Designing a minibinder against the DUF930 domain-containing protein of Paludibacterium paludis

Target: MQTVLWKSVMTTVLIGITALAHADEPVKLSEAQQKRVDAAIARLKSAEDRATASAWSTAKKAAEILCGPASLRAAKKQDPSVDKVFLGDNSTESLKLVSAGRLEGRGSMRTRKGWRDMTFVCTLNPMSGKTVRVAITPTR

Starting binder: MLDDLTPEELAERRRQARQMLRIQVAFDSPDESPARRARIERSWANPEADVDRMVYLLFGVPPPQ

Modelled complex:
């Protein structure tokens, strides 16, 4: 009675192998950076949230976990009304991990006047796993 | 161009957008006081615009008219 489900799952699993994380950019995070990323994901309280974050590309993980908080501070320095920053968009080209020390991309920030688009450069320290700075350039 | 989503598909996109907003808060504030959690939830109190924007940013789905 309980064995009925296994037949269908076996076939689907083989196809799932193509979902390897190697669809990400070839650049790898440092050991220190990866440790911070893994710890942040593990601290998410929901199994669903952990699964979602675990499936992100390396560039997305760097954006959300390593660069995000510093990006908000940098945006507020330029425009104090900024209260949200989102790095990337729905395009795979919106984030590029150039090296373990540098993430570049497009993003958006919410200002008093609404959402503005921007580009950014996030400078990382691969040895410490910390973010050094984020430079934000508003676009139209 | 983003094409037709059923109401059910749009609802799922909005659910995932709310998930993303929650995940971002968790990365910014891993240990939440009750007062801070309440403030974060009140920032979602105009959730339609924030969720619509997040759906657009995550999935390219334009906001409703």
């Amino acid at each position: 009675m309980q064995t009925v489900l296994w037949k269908s799952v076996m076939t689907t699993v083989l196809i799932g192998i193509t979902a390897l994380a190697h669809a990400d950019e070839p650049v790898k995070l440092s050991e220190a950076q990866q440790k911070r990323v893994d710890a942040a994901i593990a601290r998410l309280k929901s199994a669903e949230d952990r699964a979602t974050a675990s499936a992100w590309s390396t560039a997305k993980k760097a954006a959300e976990i390593l660069c995000g908080p510093a990006s908000l501070r940098a945006a507020k320095k330029q425009d104090p009304s900024v209260d949200k920053v989102f790095l990337g968009d729905n395009s795979t080209e919106s984030l590029k991990l150039v090296s373990a020390g540098r993430l570049e991309g497009r993003g958006s920030m919410r200002t008093r006047k609404g959402w503005r688009d921007m580009t950014f450069v996030c400078t990382l320290n691969p040895m410490s796993g910390k973010t050094v700075r984020v430079a934000i350039t508003p676009t139209r | 161009m983003l094409d037709d989503l059923t109401p059910e598909e749009l609802a799922e996109r909005r659910r995932q957008a709310r998930q993303m907003l929650r995940i971002q808060v968790a990365f910014d504030s891993p240990d939440e006081s009750p007062a801070r959690r309440a403030r974060i939830e009140r920032s979602w109190a105009n959730p339609e615009a924030d969720v619509d924007r997040m759906v657009y940013l995550l999935f390219g789905v334009p906001p409703p008219q």

All structures and effects on binding described here are computed predictions, not laboratory measurements.

1. Binder Q24 hydrogen-bonds to target E64 and, like binder L57, rests against target F86. Would one expect the Q24F, L57Y mutant to bind less well than the starting design? Result: Yes, weaker binding is predicted. Y57 adds hydrogen bonds to target K60, E64 and the L87 backbone, while F24 only leans on E64 and F86. Covering a carboxylate with a nonpolar ring may cost more than the new bonds repay.

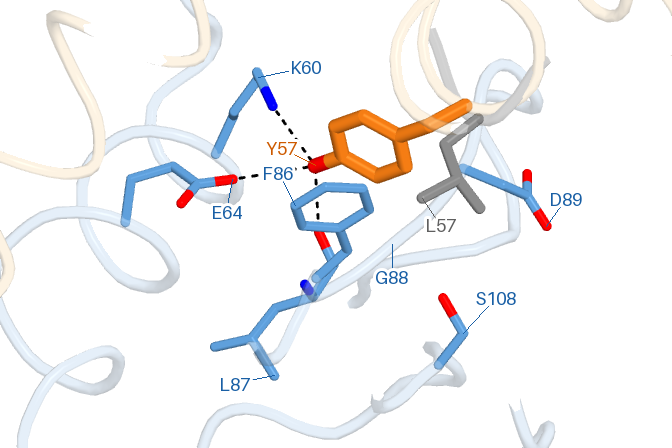
L57Y beside target K60, E64, F86 and L87, with the old side chain gray, the new one orange and target residues blue. Each close-up shows one of several predicted models, with close polar atoms joined by dashes; some don't hold up in repeat predictions, and the text doesn't count them.

2. Binder R53 bonds to target S108 and D117, L57 touches target F86, and P30 and F59 graze the surface. What do P30W, R53V, L57R and F59T do to complex formation? Result: It is predicted to be about unchanged, so the starting design remains the incumbent. V53 gives up both polar links, but R57 bonds to target S108 and W30 lies against target A40, R43 and L44. Gains and losses plausibly cancel.

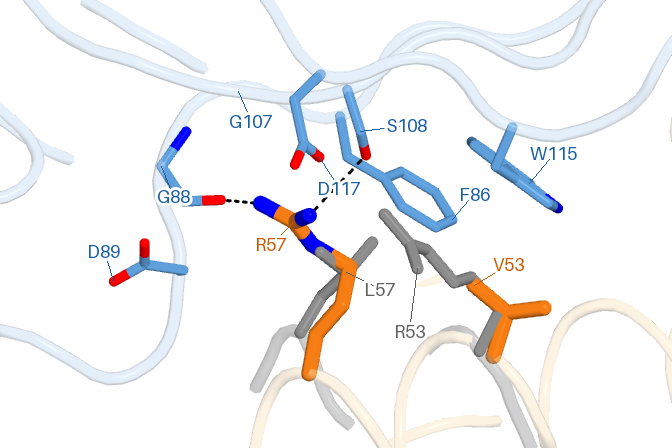
L57R and R53V near target F86, S108, W115 and D117.

3. Binder S43 has no steady partner, while L57 touches target F86 and shares a backbone hydrogen bond with N90. True or false: S43W with L57F weakens binding? Result: True, as modelled. W43 reaches target D83, and F57 adds target D89 to the leucine's contacts. These additions do not explain the decline.

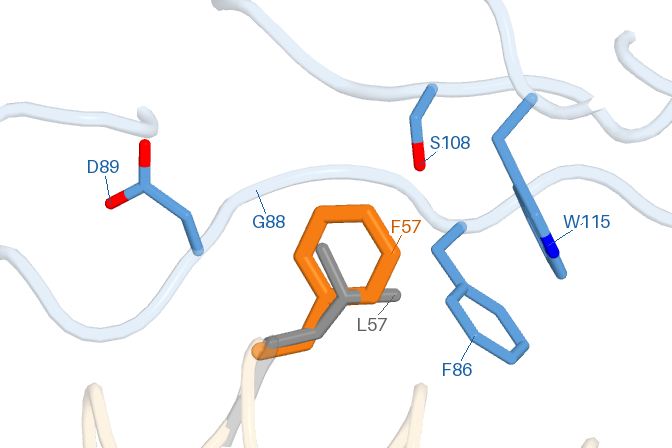
L57F near target F86, D89 and S108.

4. Binder Q24 bonds to target E64, while A26, D28 and F59 only brush the target. Do Q24V, A26N, D28K and F59L hold it more firmly than the incumbent does? Result: No, a looser hold is predicted. K28 forms a salt bridge with target E64, but V24 cannot hydrogen-bond there, and polar N26 presses on hydrophobic target L44. Either could outweigh the bridge.

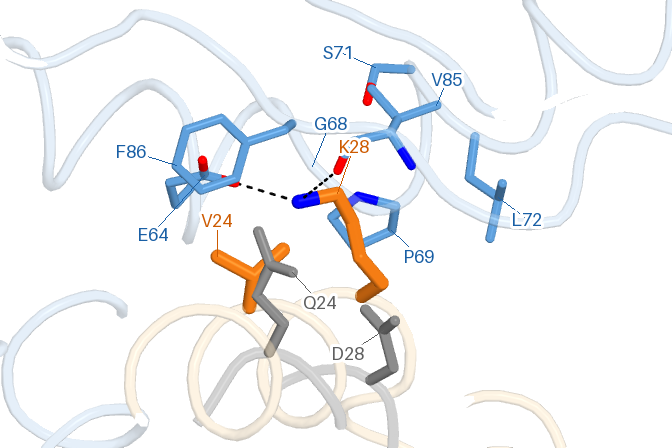
D28K and Q24V near target E64, L72, V85 and F86.

5. Binder F27 nestles among target A40, L44, W56, E64 and I65, and binder I23 meets target L44, D49 and W56. Keep or cut I23V and F27D, together with the loop substitutions P30M and S43T? Result: Cut; predicted binding worsens. The binder shifts, D27 finds no stable partner, and V23 retains only target D49. A charge probably suits this largely hydrophobic pocket poorly.

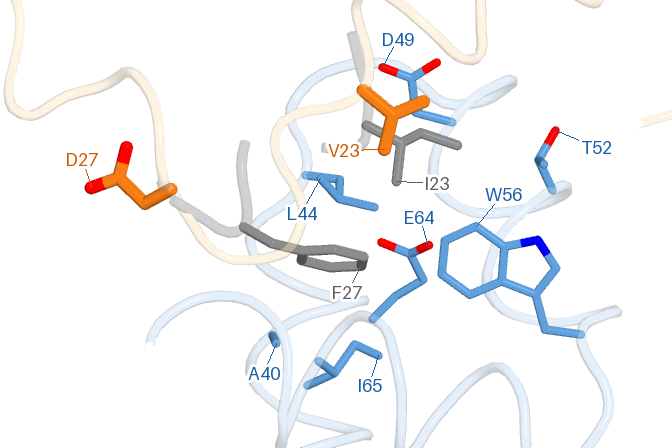
F27D and I23V with target L44, D49, W56 and I65.

6. Binder R22 forms a salt bridge with target D49, and binder L58 touches target F86. Should R22P with L58A bind less well than the incumbent? Result: Yes, far weaker binding is expected. No reliable arrangement of the complex emerges, so new contacts cannot be read. Proline removes the charge and may disrupt the first helix, while alanine offers less hydrophobic surface.

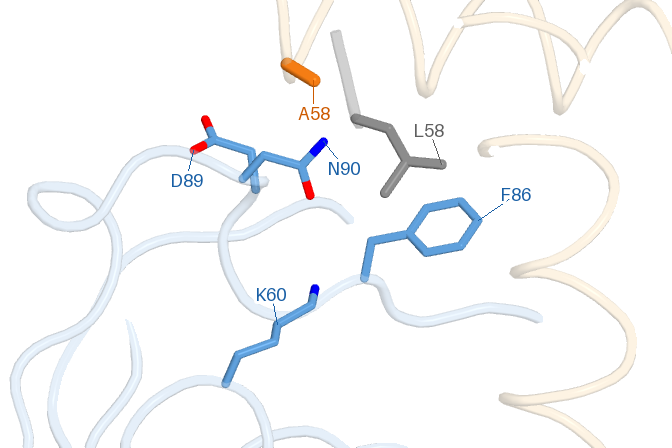
L58A with target K60, F86, D89 and N90.

7. Binder D50 pairs with target R110, and binder L57 meets target F86 and N90. How does the complex respond to D50S and L57G? Result: Its formation is predicted to be disfavored. S50 reduces the salt bridge to a hydrogen bond, and G57 loses steady contact, even through its backbone. Flexible glycine may loosen the third helix.

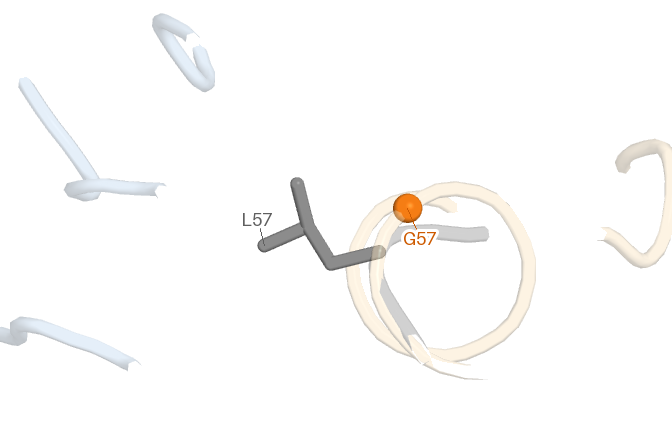
L57G, with the old binder laid onto the new pose and no target residue near enough to draw.

8. Binder F27 fills the pocket by target W56, while binder R53 engages target S108, W115 and D117. True or false: F27S with R53F makes a weaker binder? Result: True, by prediction. S27 scarcely reaches the target, and F53 touches target S108 and W115 without arginine's polar bonds. Lost hydrophobic burial and the lost salt bridge could both contribute.

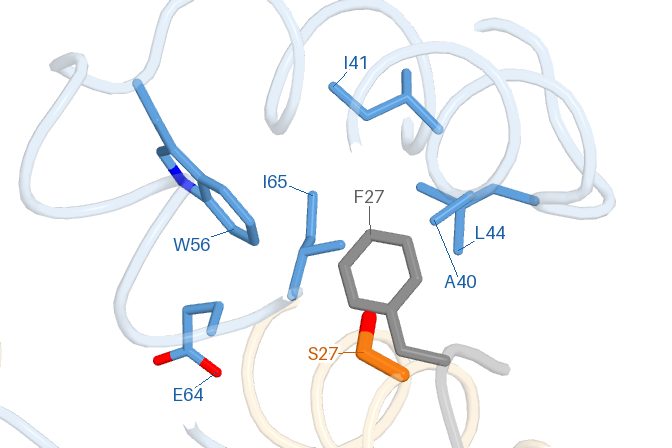
F27S among target A40, L44, W56 and I65.

9. Binder D28 skims target P69, and binder S29 has no lasting contact. Do D28N and S29Y leave the target more firmly bound? Result: Yes, firmer binding is predicted, and this mutant becomes the incumbent. Y29 settles against target L72, while N28 stays peripheral. The new hydrophobic contact may help, as may removing a negative charge from the neighborhood of target E64.

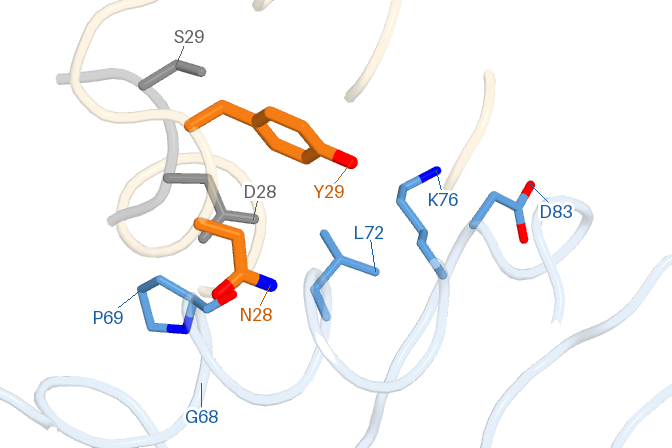
D28N and S29Y near target G68, P69, L72 and D83.

10. Binder Q19 hydrogen-bonds to target E48, D49 and T52; binder L57 touches target F86, while A26 and F59 make glancing contact. What is the call on Q19K, A26L, L57Q and F59Y? Result: Cut; computed binding worsens. K19 gains a salt bridge to target E48 but drops the hydrogen bond to D49, and target S108 bonds to Q57 instead of binder R53. The original polar network may fit better.

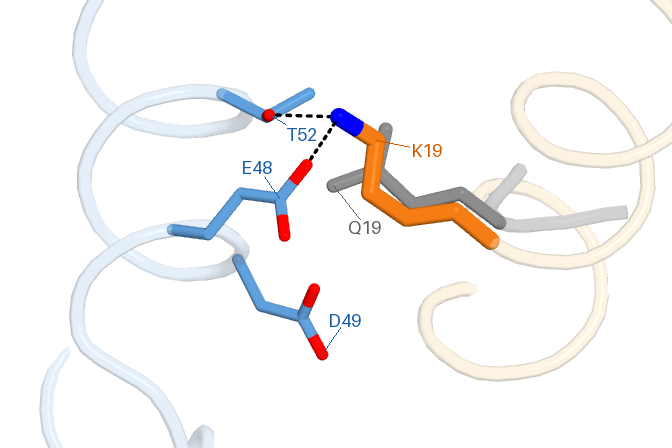
Q19K beside target E48, D49 and T52.

11. Binder F27 occupies its pocket, N28 is peripheral, and L57 and L58 flank target F86. Would one anticipate weaker binding from F27W, N28Q, L57A and L58Y? Result: Yes, much weaker binding is predicted. W27 reaches further, to target I41 and A53, but A57 and Y58 both leave target F86, the tyrosine turning to K60. Uncovering F86 or crowding the pocket could be responsible.

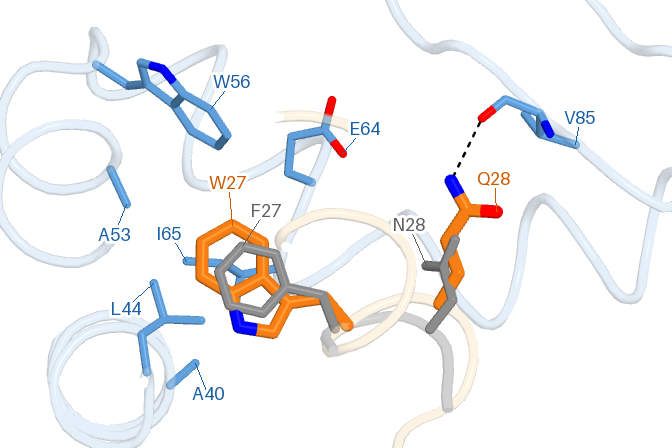
F27W and N28Q with target A53, W56, I65 and V85.

12. Binder F27 contacts target A40, L44, W56, E64 and I65. What does F27V alone do to complex formation? Result: Little change is predicted, and the incumbent keeps F27. V27 trades the pocket for target P69, while binder Q24, Y29 and S43 gain hydrogen bonds. These may compensate, so the ring appears replaceable in this design.

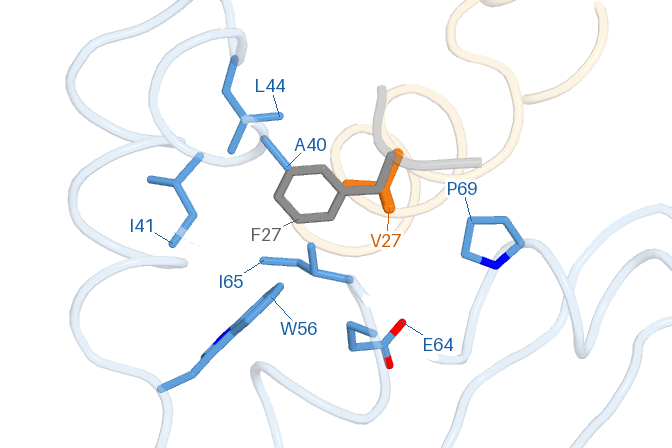
F27V with target L44, W56, I65 and P69.

13. Binder L58 lies against target F86. True or false: L58V weakens binding? Result: True, according to the prediction. V58 merely brushes target N90, and binder M20 loses touch with target E64 and F86. Valine is shorter and less suited to helices, which may unsettle this cluster.

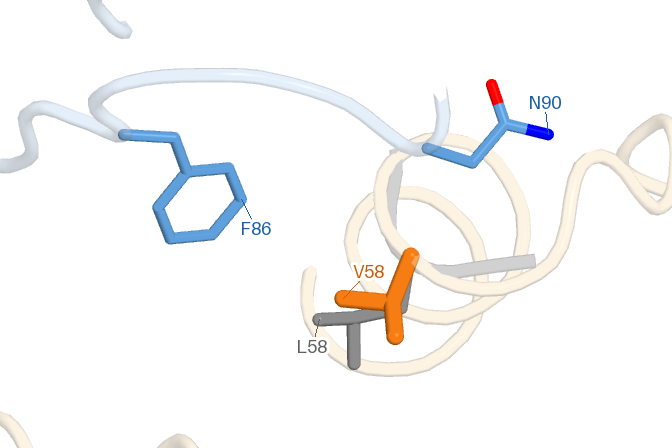
L58V near target F86 and N90.

14. Binder S43, in a loop, lightly touches target D83 and R110. Does S43G give a firmer hold? Result: Yes, the modelled hold is firmer, and S43G joins the incumbent. G43 itself hardly meets the target, but binder Q24 now bonds to the target V85 backbone and binder F27 reaches target I41, while some other contacts lapse. Glycine may let the loop bend so that the helices sit better.

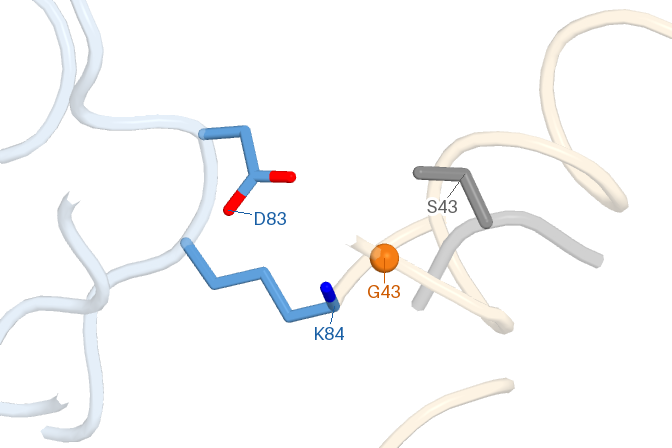
S43G near target D83 and K84.

15. Binder P34 and R37, in the second helix, have no regular target partners. Keep, cut or indifferent for P34D with R37Q? Result: Indifferent; predicted binding is flat, and neither is carried forward. D34 forms a salt bridge with target K45, while Q37 remains free. An ion pair at the rim probably gains little over contact with water.

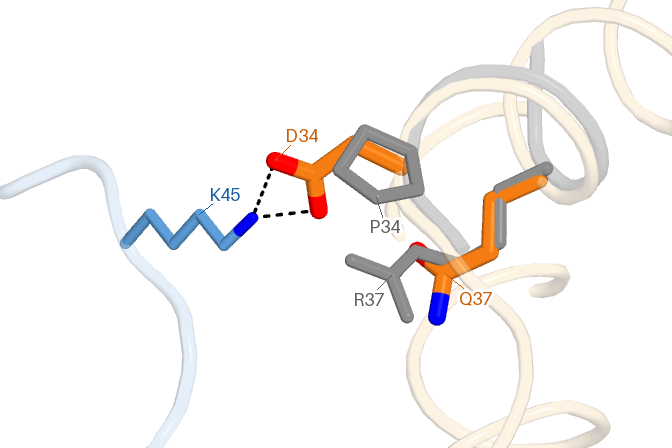
P34D and R37Q with target K45.

16. Binder R22 pairs with target D49, and binder L57 touches target F86 and S108. Should R22F with L57W bind less well than the incumbent? Result: Yes, far weaker binding is expected. W57 spreads across target G88, D89, R106 and G107 as well, but F22 holds nothing. The lost salt bridge is a likely cause, though tryptophan's bulk may contribute.

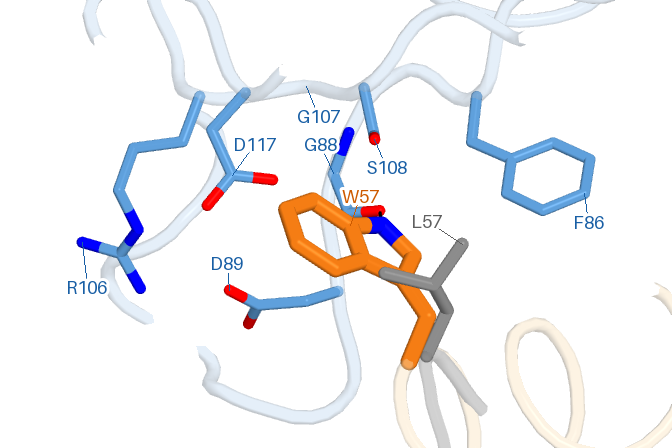
L57W among target F86, G88, D89, R106 and S108.

17. Binder M20 touches target W56, E64 and F86, and binder Q24 meets target V85 and F86; binder E41 and A45 make little or no contact. How do M20A, Q24A, E41V and A45G affect complex formation? Result: It is predicted to be favored, and all four enter the incumbent. The new residues scarcely touch the target, yet binder L21 gains target W115, and binder V25 gains target K84. Smaller side chains may let the first helix settle closer, although no single substitution can be credited.

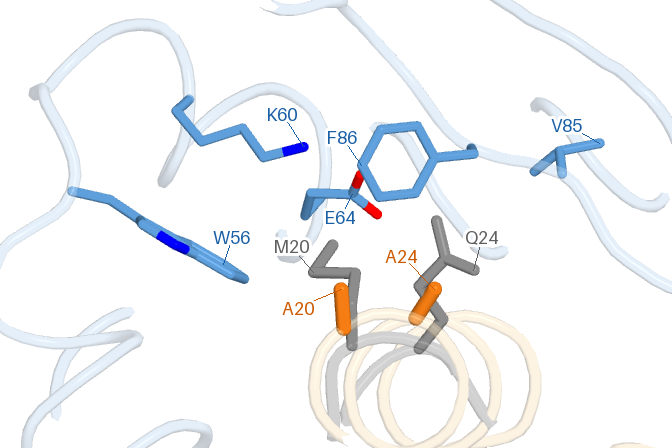
Q24A and M20A near target W56, E64, V85 and F86.

18. Binder R22 pairs with target D49, and binder D50 with target K84 and R110; binder F27 fills its pocket and G43 skims the surface. True or false: R22K, F27Y, G43A and D50L weaken binding? Result: True, and the predicted loss is large, so the incumbent stands. K22 keeps its bridge and Y27 bonds to the target A40 backbone, but L50 forfeits its salt bridges and a hydrogen bond to target W115. That loss is a plausible cause, possibly compounded by replacing the loop glycine.

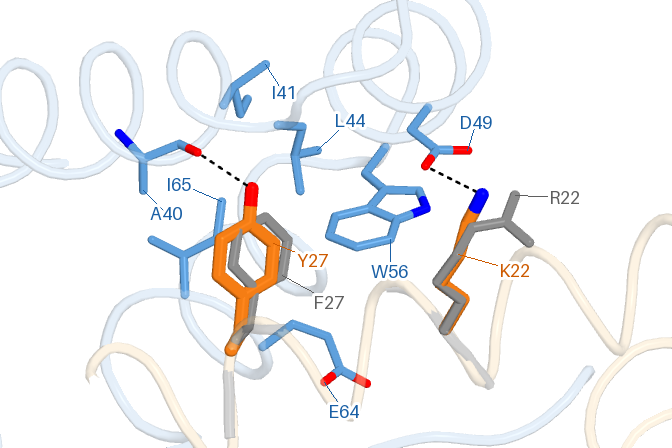
F27Y and R22K with target A40, L44, D49 and W56.

The best design is mutant 17, which carries M20A, Q24A, D28N, S29Y, E41V, S43G and A45G and is predicted to bind far better than the start.

Final binder: MLDDLTPEELAERRRQARQALRIAVAFNYPDESPARRARIVRGWGNPEADVDRMVYLLFGVPPPQ

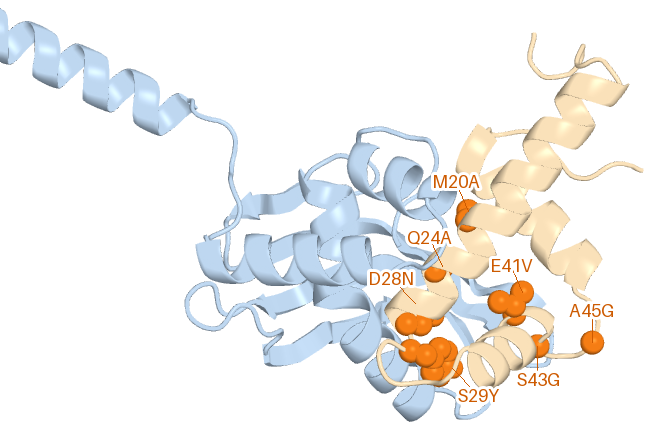
The final complex, with the target pale blue, the binder pale orange and side chains that differ from the start as orange spheres.

What, then, does this target want? The predictions favor complementary charges: binder R22 against target D49, and binder D50 against target K84 and R110. Every mutant altering either fares worse, though always with other substitutions present. Binder Q19 adds hydrogen bonds around target T52, and binder R53 pairs with target D117.

They also favor nonpolar side chains of moderate size: binder I23 and F27 by target W56, with valine tolerated at 27, and binder M54 and L57 on target F86, with leucine preferred at 58. Tyrosine at binder position 29 alongside asparagine at 28, glycine at 43, and small residues at 20 and 24 accompany the gains. The predictions argue against proline in the first helix, small polar residues at 27 and aromatic rings at 57, and against assuming that extra contacts alone make a better binder.